The binder covers a patch of the DNA polymerase III chi subunit from Ignatzschineria where an arginine-rich helix lies beside a few strands. Most of the binder's contacts come from its first two helices and the loop between them.

Target sequence: MGHTVQVSFYVLPTSNEAARQKLLLKILEKAYLAEEPALLYSDNQELIHFLDRKLWELPNIDFLPHAVINSEDDINEADFIYLSDKMWPMPNRSLIINIHPFVPEDVKNGLYPRVFEVITQDPQILEESRNRYRLYRQLGFQIQTHKL

Starting binder: SVDFDAVFDSVDKSSISWESFEVFLDLLSMAEKATSEEDIQEFLEKITAAMEKAEEAGTEDGKHLYAALEILLAAFEEKISQ

Folding the sequences together gives this model.
């Protein structure tokens, strides 16, 4: 059975970035508990540092094993959760959470079967994400939108 | 000759709701793919209905969607006149 890339847009009702951060933490926790490898891809270093710190403080599991990837040496197959501002030759590509303004080549090539988008009502986020949405449509990916 | 990517780029994508954006994208895709007389007729019926609904809403979102659909309709009419 062939697999089509599945894209899920989670659309928050406000421009509140803290609400976005809480949802991203929940998504990463669920991926870890499901033993699904997940990459959060963002060009925002402040967001990556915030998530990194918060993943060491999760109240339900004490900490969540993860890696911030700054070189290929940071990649460890024993981790499930990865945070990065660059695309690396990741093992076991499964879920990517794309917070980066653009769709990376590995996603365009279908190397991540599941793609999550987490969107607020901030005008810049709306504009960038709608450009990505159209590209996913043009690539033939299956898109579901969840208005929260 | 008609560049539907340019149509997409000309629309202010931060000014409409996600629901209206999805309506716009569905119609844009129909316009891009339309080749038969049946395709053309279906597009014209659907875009006309969407424009009427957007205008009747009386909302800022409806006004922005209506404006985007006017641009798309004009581009499509140019396509079929060739």

The target's helix presents L126, R130, N131, Y133, R134, R137 and Q138, and its strands add F9, V11 and T145. All structures here are computed, as is every judgment of whether a swap strengthens, weakens or preserves binding. Each mutant is built on the baseline, the best design so far, and compared with it. Swaps always refer to binder residues.

## Mutant 1: position 5

Following D5->I, predicted binding to the target is reduced. In the binder's first helix, D5 forms a salt bridge with target R134. Isoleucine has no charge to offer and only grazes that arginine, which probably explains the loss. Binder E22 also loses its hydrogen bond to target T145.

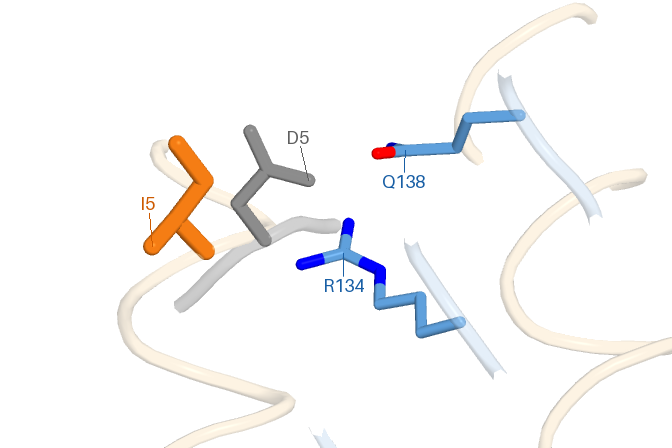
D5->I beside target R134 and Q138, with the old side chain gray, the new one orange and target residues blue. Here and below, any dashes link polar atoms that lie close in one sampled model; some don't hold up in repeat predictions, and the text doesn't count them.

## Mutant 2: position 25

The binder with L25->E is a stronger predicted hit than the baseline. Leucine, in the second helix, rests against target Y133 and R134. Glutamate keeps the Y133 contact and reaches target R137 to form a salt bridge, a plausible source of the gain. Binder D5 also picks up a hydrogen bond to target Q138. This becomes the baseline.

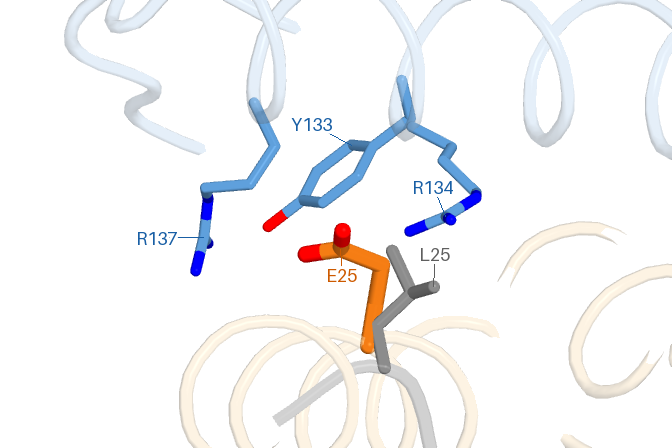
L25->E with target Y133, R134 and R137.

## Mutant 3: positions 8, 25 and 59

The F8->Y/E25->D/T59->S change seems to do little to predicted binding. Tyrosine adds hydrogen bonds to target N131 and the R130 backbone, while the shorter aspartate loses the salt bridge to target R137. Position 59, in a loop, has no lasting contact. Gains and losses may cancel, and the baseline stays.

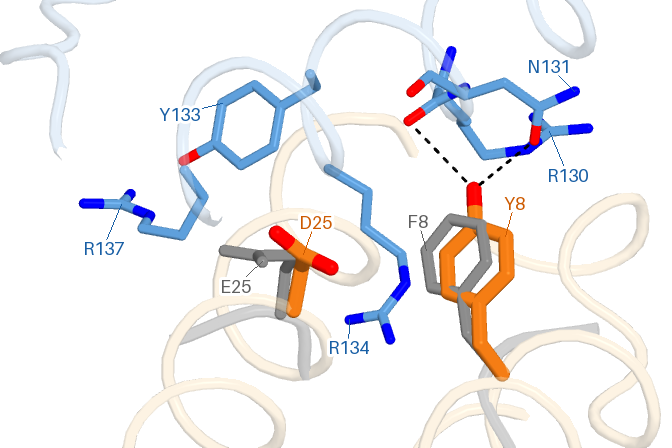
E25->D and F8->Y with target R130, N131, Y133, R134 and R137.

## Mutant 4: position 22

If E22->K is introduced, the computed verdict for binding is impairment. Glutamate in the second helix lies against target Y133 and T145 and hydrogen-bonds to both, whereas lysine hardly reaches either. Their hydroxyl groups appear to suit a partner that accepts hydrogen bonds, which lysine's charged amine cannot do.

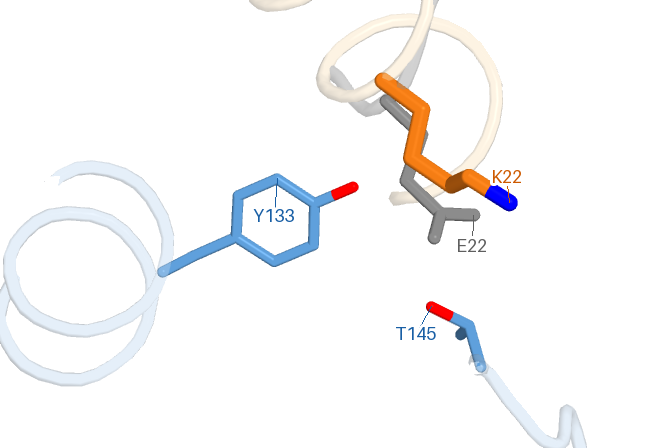
E22->K with target Y133 and T145.

## Mutant 5: position 8

F8->M makes predicted binding much weaker. Phenylalanine in the first helix covers target N131 and R134, but methionine keeps only R134. Binder D5 also loses its bond to target Q138. A flexible chain seems a poor substitute for a broad, rigid ring here.

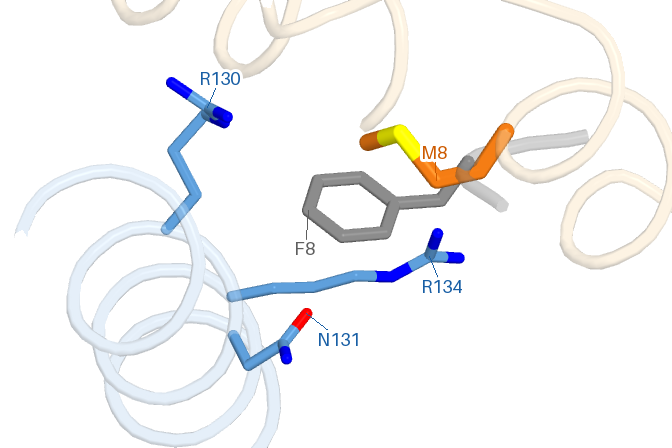
F8->M with target R130, N131 and R134.

## Mutant 6: position 18

With W18->G introduced, predicted affinity falls sharply. Tryptophan, early in the second helix, nestles among target F9, V11, I119, L126, S129, R130 and Y133. Glycine leaves this largely hydrophobic pocket empty and may also loosen the helix. The mutant cannot be placed reliably on the target, suggesting that W18 is an anchor.

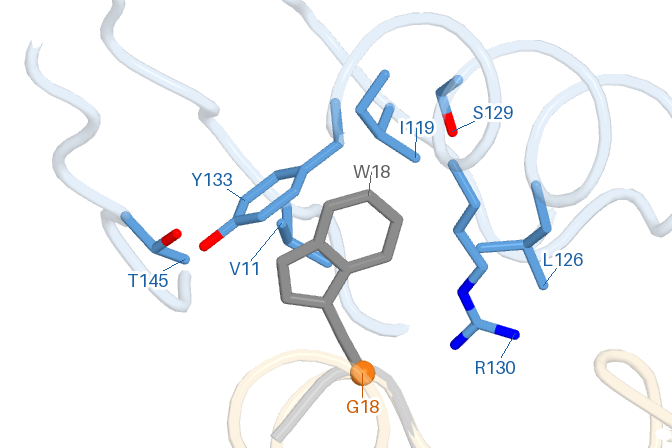
W18->G laid onto the earlier design's pose, with target V11, I119, L126, S129, R130, Y133 and T145.

## Mutant 7: position 5

Following D5->E, modelled binding is reduced. Glutamate keeps both the salt bridge to target R134 and the hydrogen bond to target Q138, so the contacts do not explain the drop. Keeping the charge is evidently not enough.

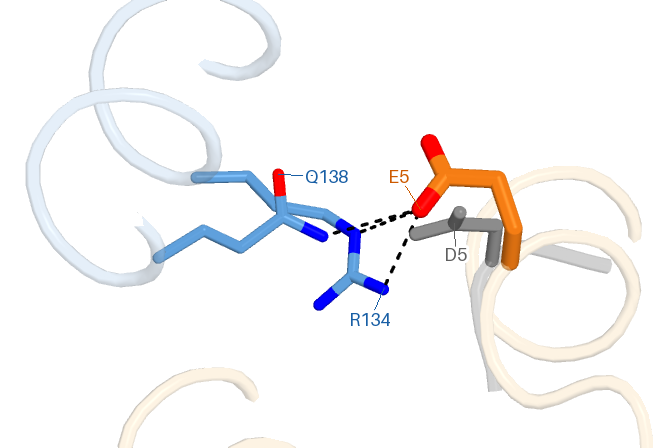
D5->E with target R134 and Q138.

## Mutant 8: positions 21, 26 and 32

The binder with F21->N/D26->F/E32->H is a far weaker predicted hit, with no trustworthy placement on the target. These second-helix swaps remove a ring lying against target R130 and Y133, along with the acids that pair with target R137 and R134. Any of them could matter, and this mutant cannot separate them.

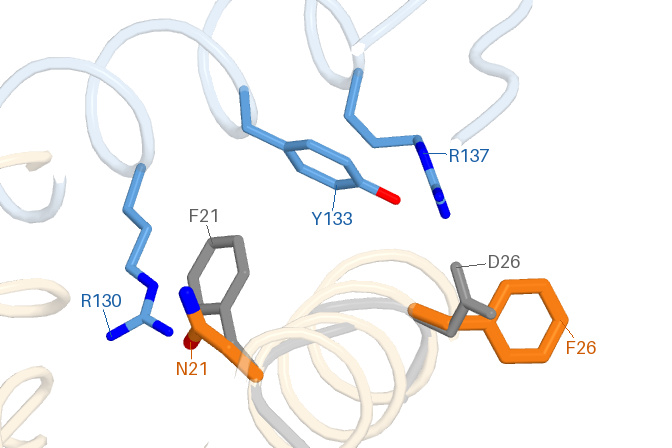
D26->F and F21->N laid onto the earlier design's pose, with target R130, Y133 and R137.

## Mutant 9: position 13

The K13->Y change seems to hurt predicted binding badly. In the binder's loop, the K13 backbone hydrogen-bonds to target R130. With tyrosine the binder shifts, and this position meets target K30 instead. Binder E22 loses its bond to target Y133, and binder E25 its salt bridge to target R137. The damage probably reflects this wider rearrangement.

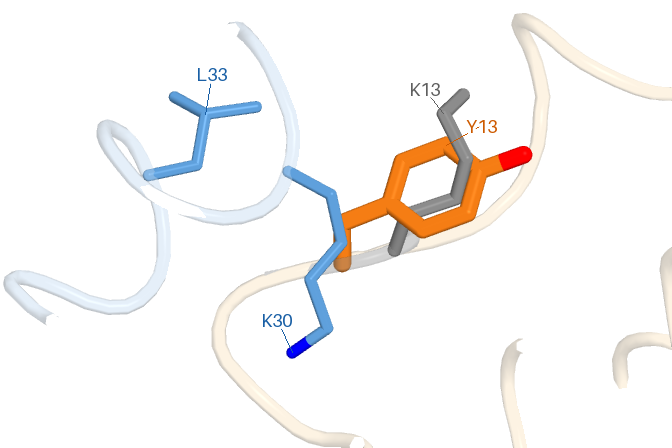
K13->Y with target K30 and L33, the old binder laid onto the new pose.

## Mutant 10: position 21

If F21->H is introduced, the predicted verdict is severe impairment. Histidine still touches target R130 and Y133, but binder E25 loses its hold on target R137. The smaller, more polar ring may fit less well between a tyrosine and the hydrocarbon stem of an arginine.

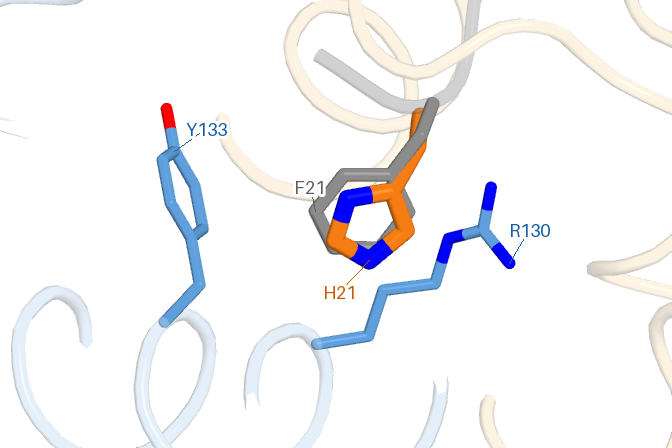
F21->H with target R130 and Y133.

## Mutant 11: position 28

L28->Y makes computed binding much weaker. Leucine in the second helix leans on target R134, and tyrosine keeps that contact while adding a hydrogen bond. However, binder D5 loses target Q138, and binder F8 loses target N131. The larger ring may crowd the first helix, costing more than its new bond provides.

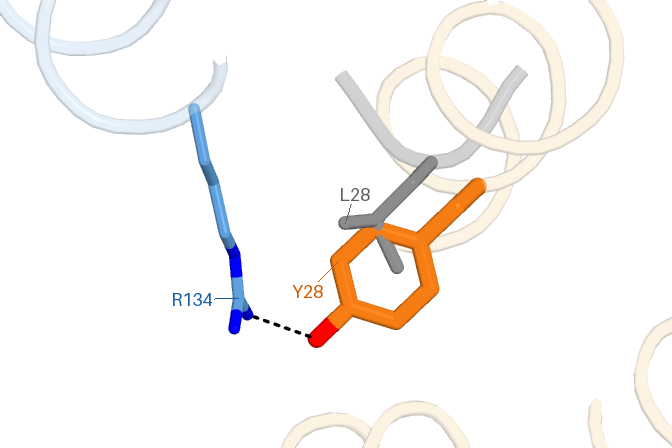
L28->Y with target R134.

## Mutant 12: position 8

With F8->Y introduced, predicted affinity rises. The ring still lies on target R134, and tyrosine adds hydrogen bonds to target N131 and the R130 backbone. These apparently outweigh the loss of the binder loop's backbone bonds to R130. Binder D26 also gains a bond to target Y133, and binder K33 to the target R137 backbone.

This becomes the baseline. It also suggests that the other swaps in mutant 3, most likely E25->D, masked a benefit.

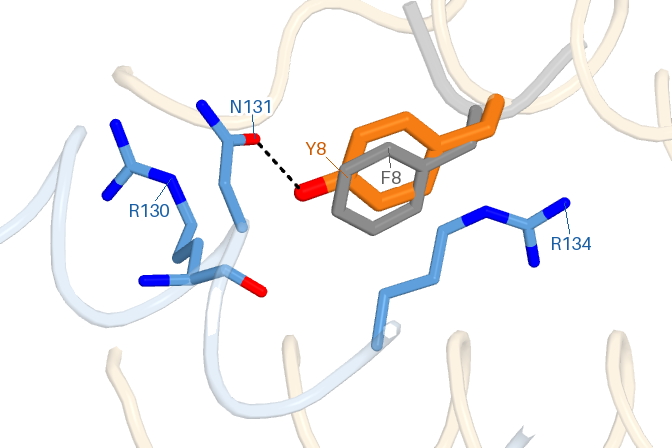
F8->Y with target R130, N131 and R134.

## Mutant 13: position 42

Following E42->S, predicted binding is essentially unaltered. This position is in the third helix, where neither side chain makes lasting contact with the target. The baseline stays.

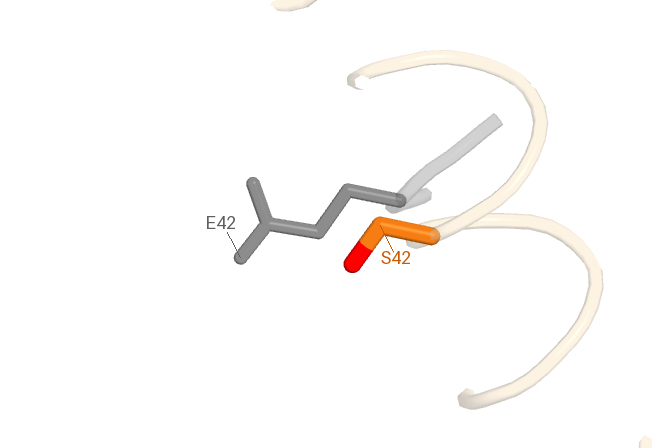
E42->S, with no target residue close enough to draw.

## Mutant 14: position 8

The binder with Y8->V is a weaker predicted hit than the baseline. Valine still touches target R134 but cannot hydrogen-bond to R130 or N131 as tyrosine does. Binder D5 also loses its links to target R134 and Q138, and new salt bridges to target R137 do not compensate. As with methionine, the ring seems to be missed.

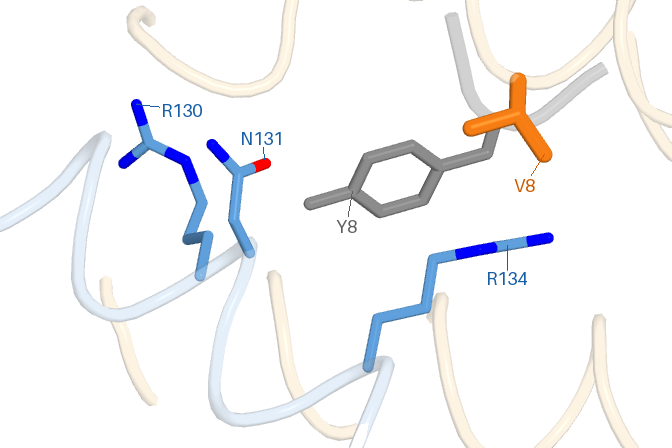
Y8->V with target R130, N131 and R134.

## Mutant 15: positions 16, 25 and 41

The I16->L/E25->A/Q41->K change seems to help predicted binding. Binder E25, which in this baseline pairs with target R134, gives way to an alanine touching only target Y133. Binder W18 regains a contact with target L126 that was lost in mutant 12. Positions 16 (loop) and 41 (third helix) have no persistent contacts before or after.

No single swap can take the credit, but a salt bridge at position 25 is evidently dispensable. All three swaps enter the baseline.

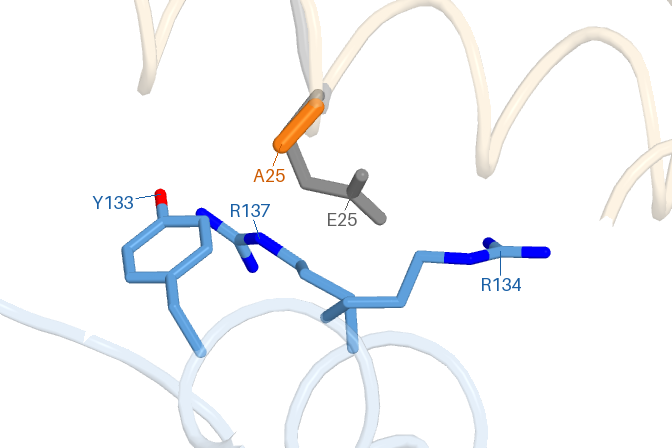
E25->A with target Y133, R134 and R137.

## Mutant 16: positions 21, 22 and 28

If F21->W/E22->L/L28->A is introduced, the computed verdict is heavy impairment. Tryptophan extends the ring's contacts to target R134, but leucine cannot hydrogen-bond to target T145, and alanine no longer reaches R134. Binder Y8 also loses its bonds to the target backbone. The cost cannot be assigned to one swap.

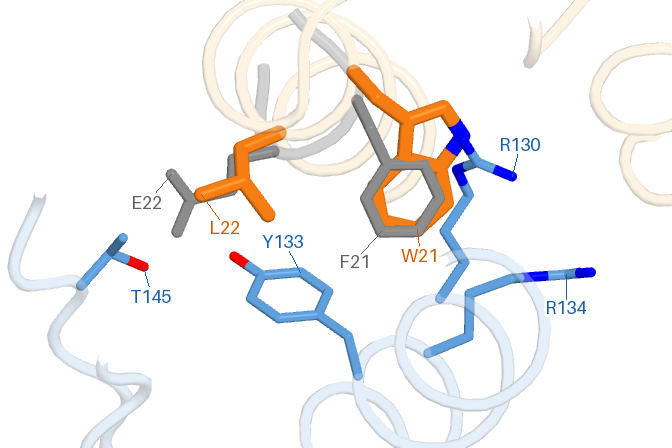
F21->W and E22->L with target R130, Y133, R134 and T145.

## Mutant 17: positions 25, 33 and 77

A25->D/K33->N/E77->L makes predicted binding far weaker. Aspartate gains a salt bridge to target R134, while asparagine loses the lysine's bond to the target R137 backbone. Position 77, in the fourth helix, stays clear of the target. The cause is unresolved, but an added salt bridge does not guarantee a gain.

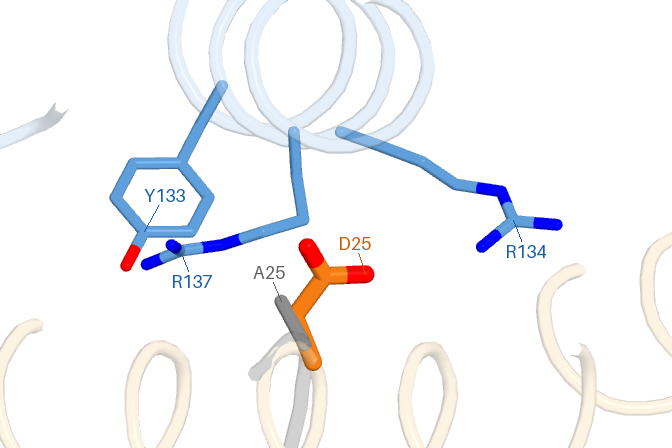
A25->D with target Y133, R134 and R137.

## What the predictions favor

The best design is mutant 15, which differs from the start by F8->Y/I16->L/L25->A/Q41->K. It is predicted to bind far better, with a confidently modelled interface.

Final binder: SVDFDAVYDSVDKSSLSWESFEVFADLLSMAEKATSEEDIKEFLEKITAAMEKAEEAGTEDGKHLYAALEILLAAFEEKISQ

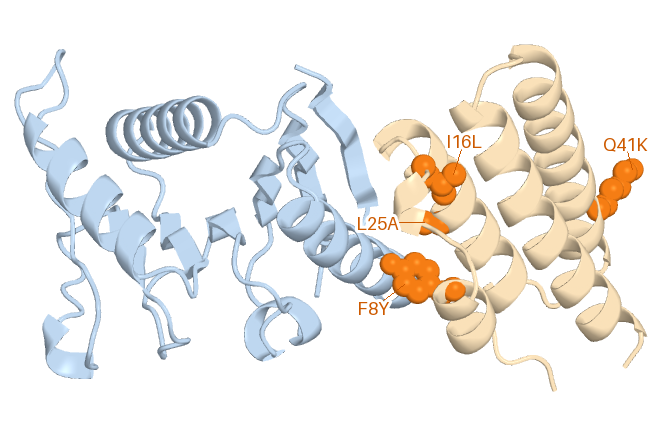
The whole final complex, with the target pale blue, the binder pale orange and side chains that differ from the start as orange spheres.

The predictions favor an aromatic core. Binder W18 fills the hydrophobic pocket between the target's helix and strands, F21 lies against target R130 and Y133, and Y8 covers target R134 while hydrogen-bonding to R130 and N131. Binder L28 adds a compact nonpolar contact with R134.

Around this core they favor well-placed acids. Binder D5 and E32 pair with target R134, D26 with target R137 and E19 with target K147, while E22 hydrogen-bonds to target T145. Of these, only D5 and E22 are tested alone. Binder position 25 needs no charge, since alanine serves in the best design.

The modelled results argue against emptying the tryptophan pocket, removing the ring at binder position 8, or placing histidine at 21, lysine at 22, or tyrosine at 13 or 28. At position 5, they favor the short acid, aspartate, over both glutamate and isoleucine.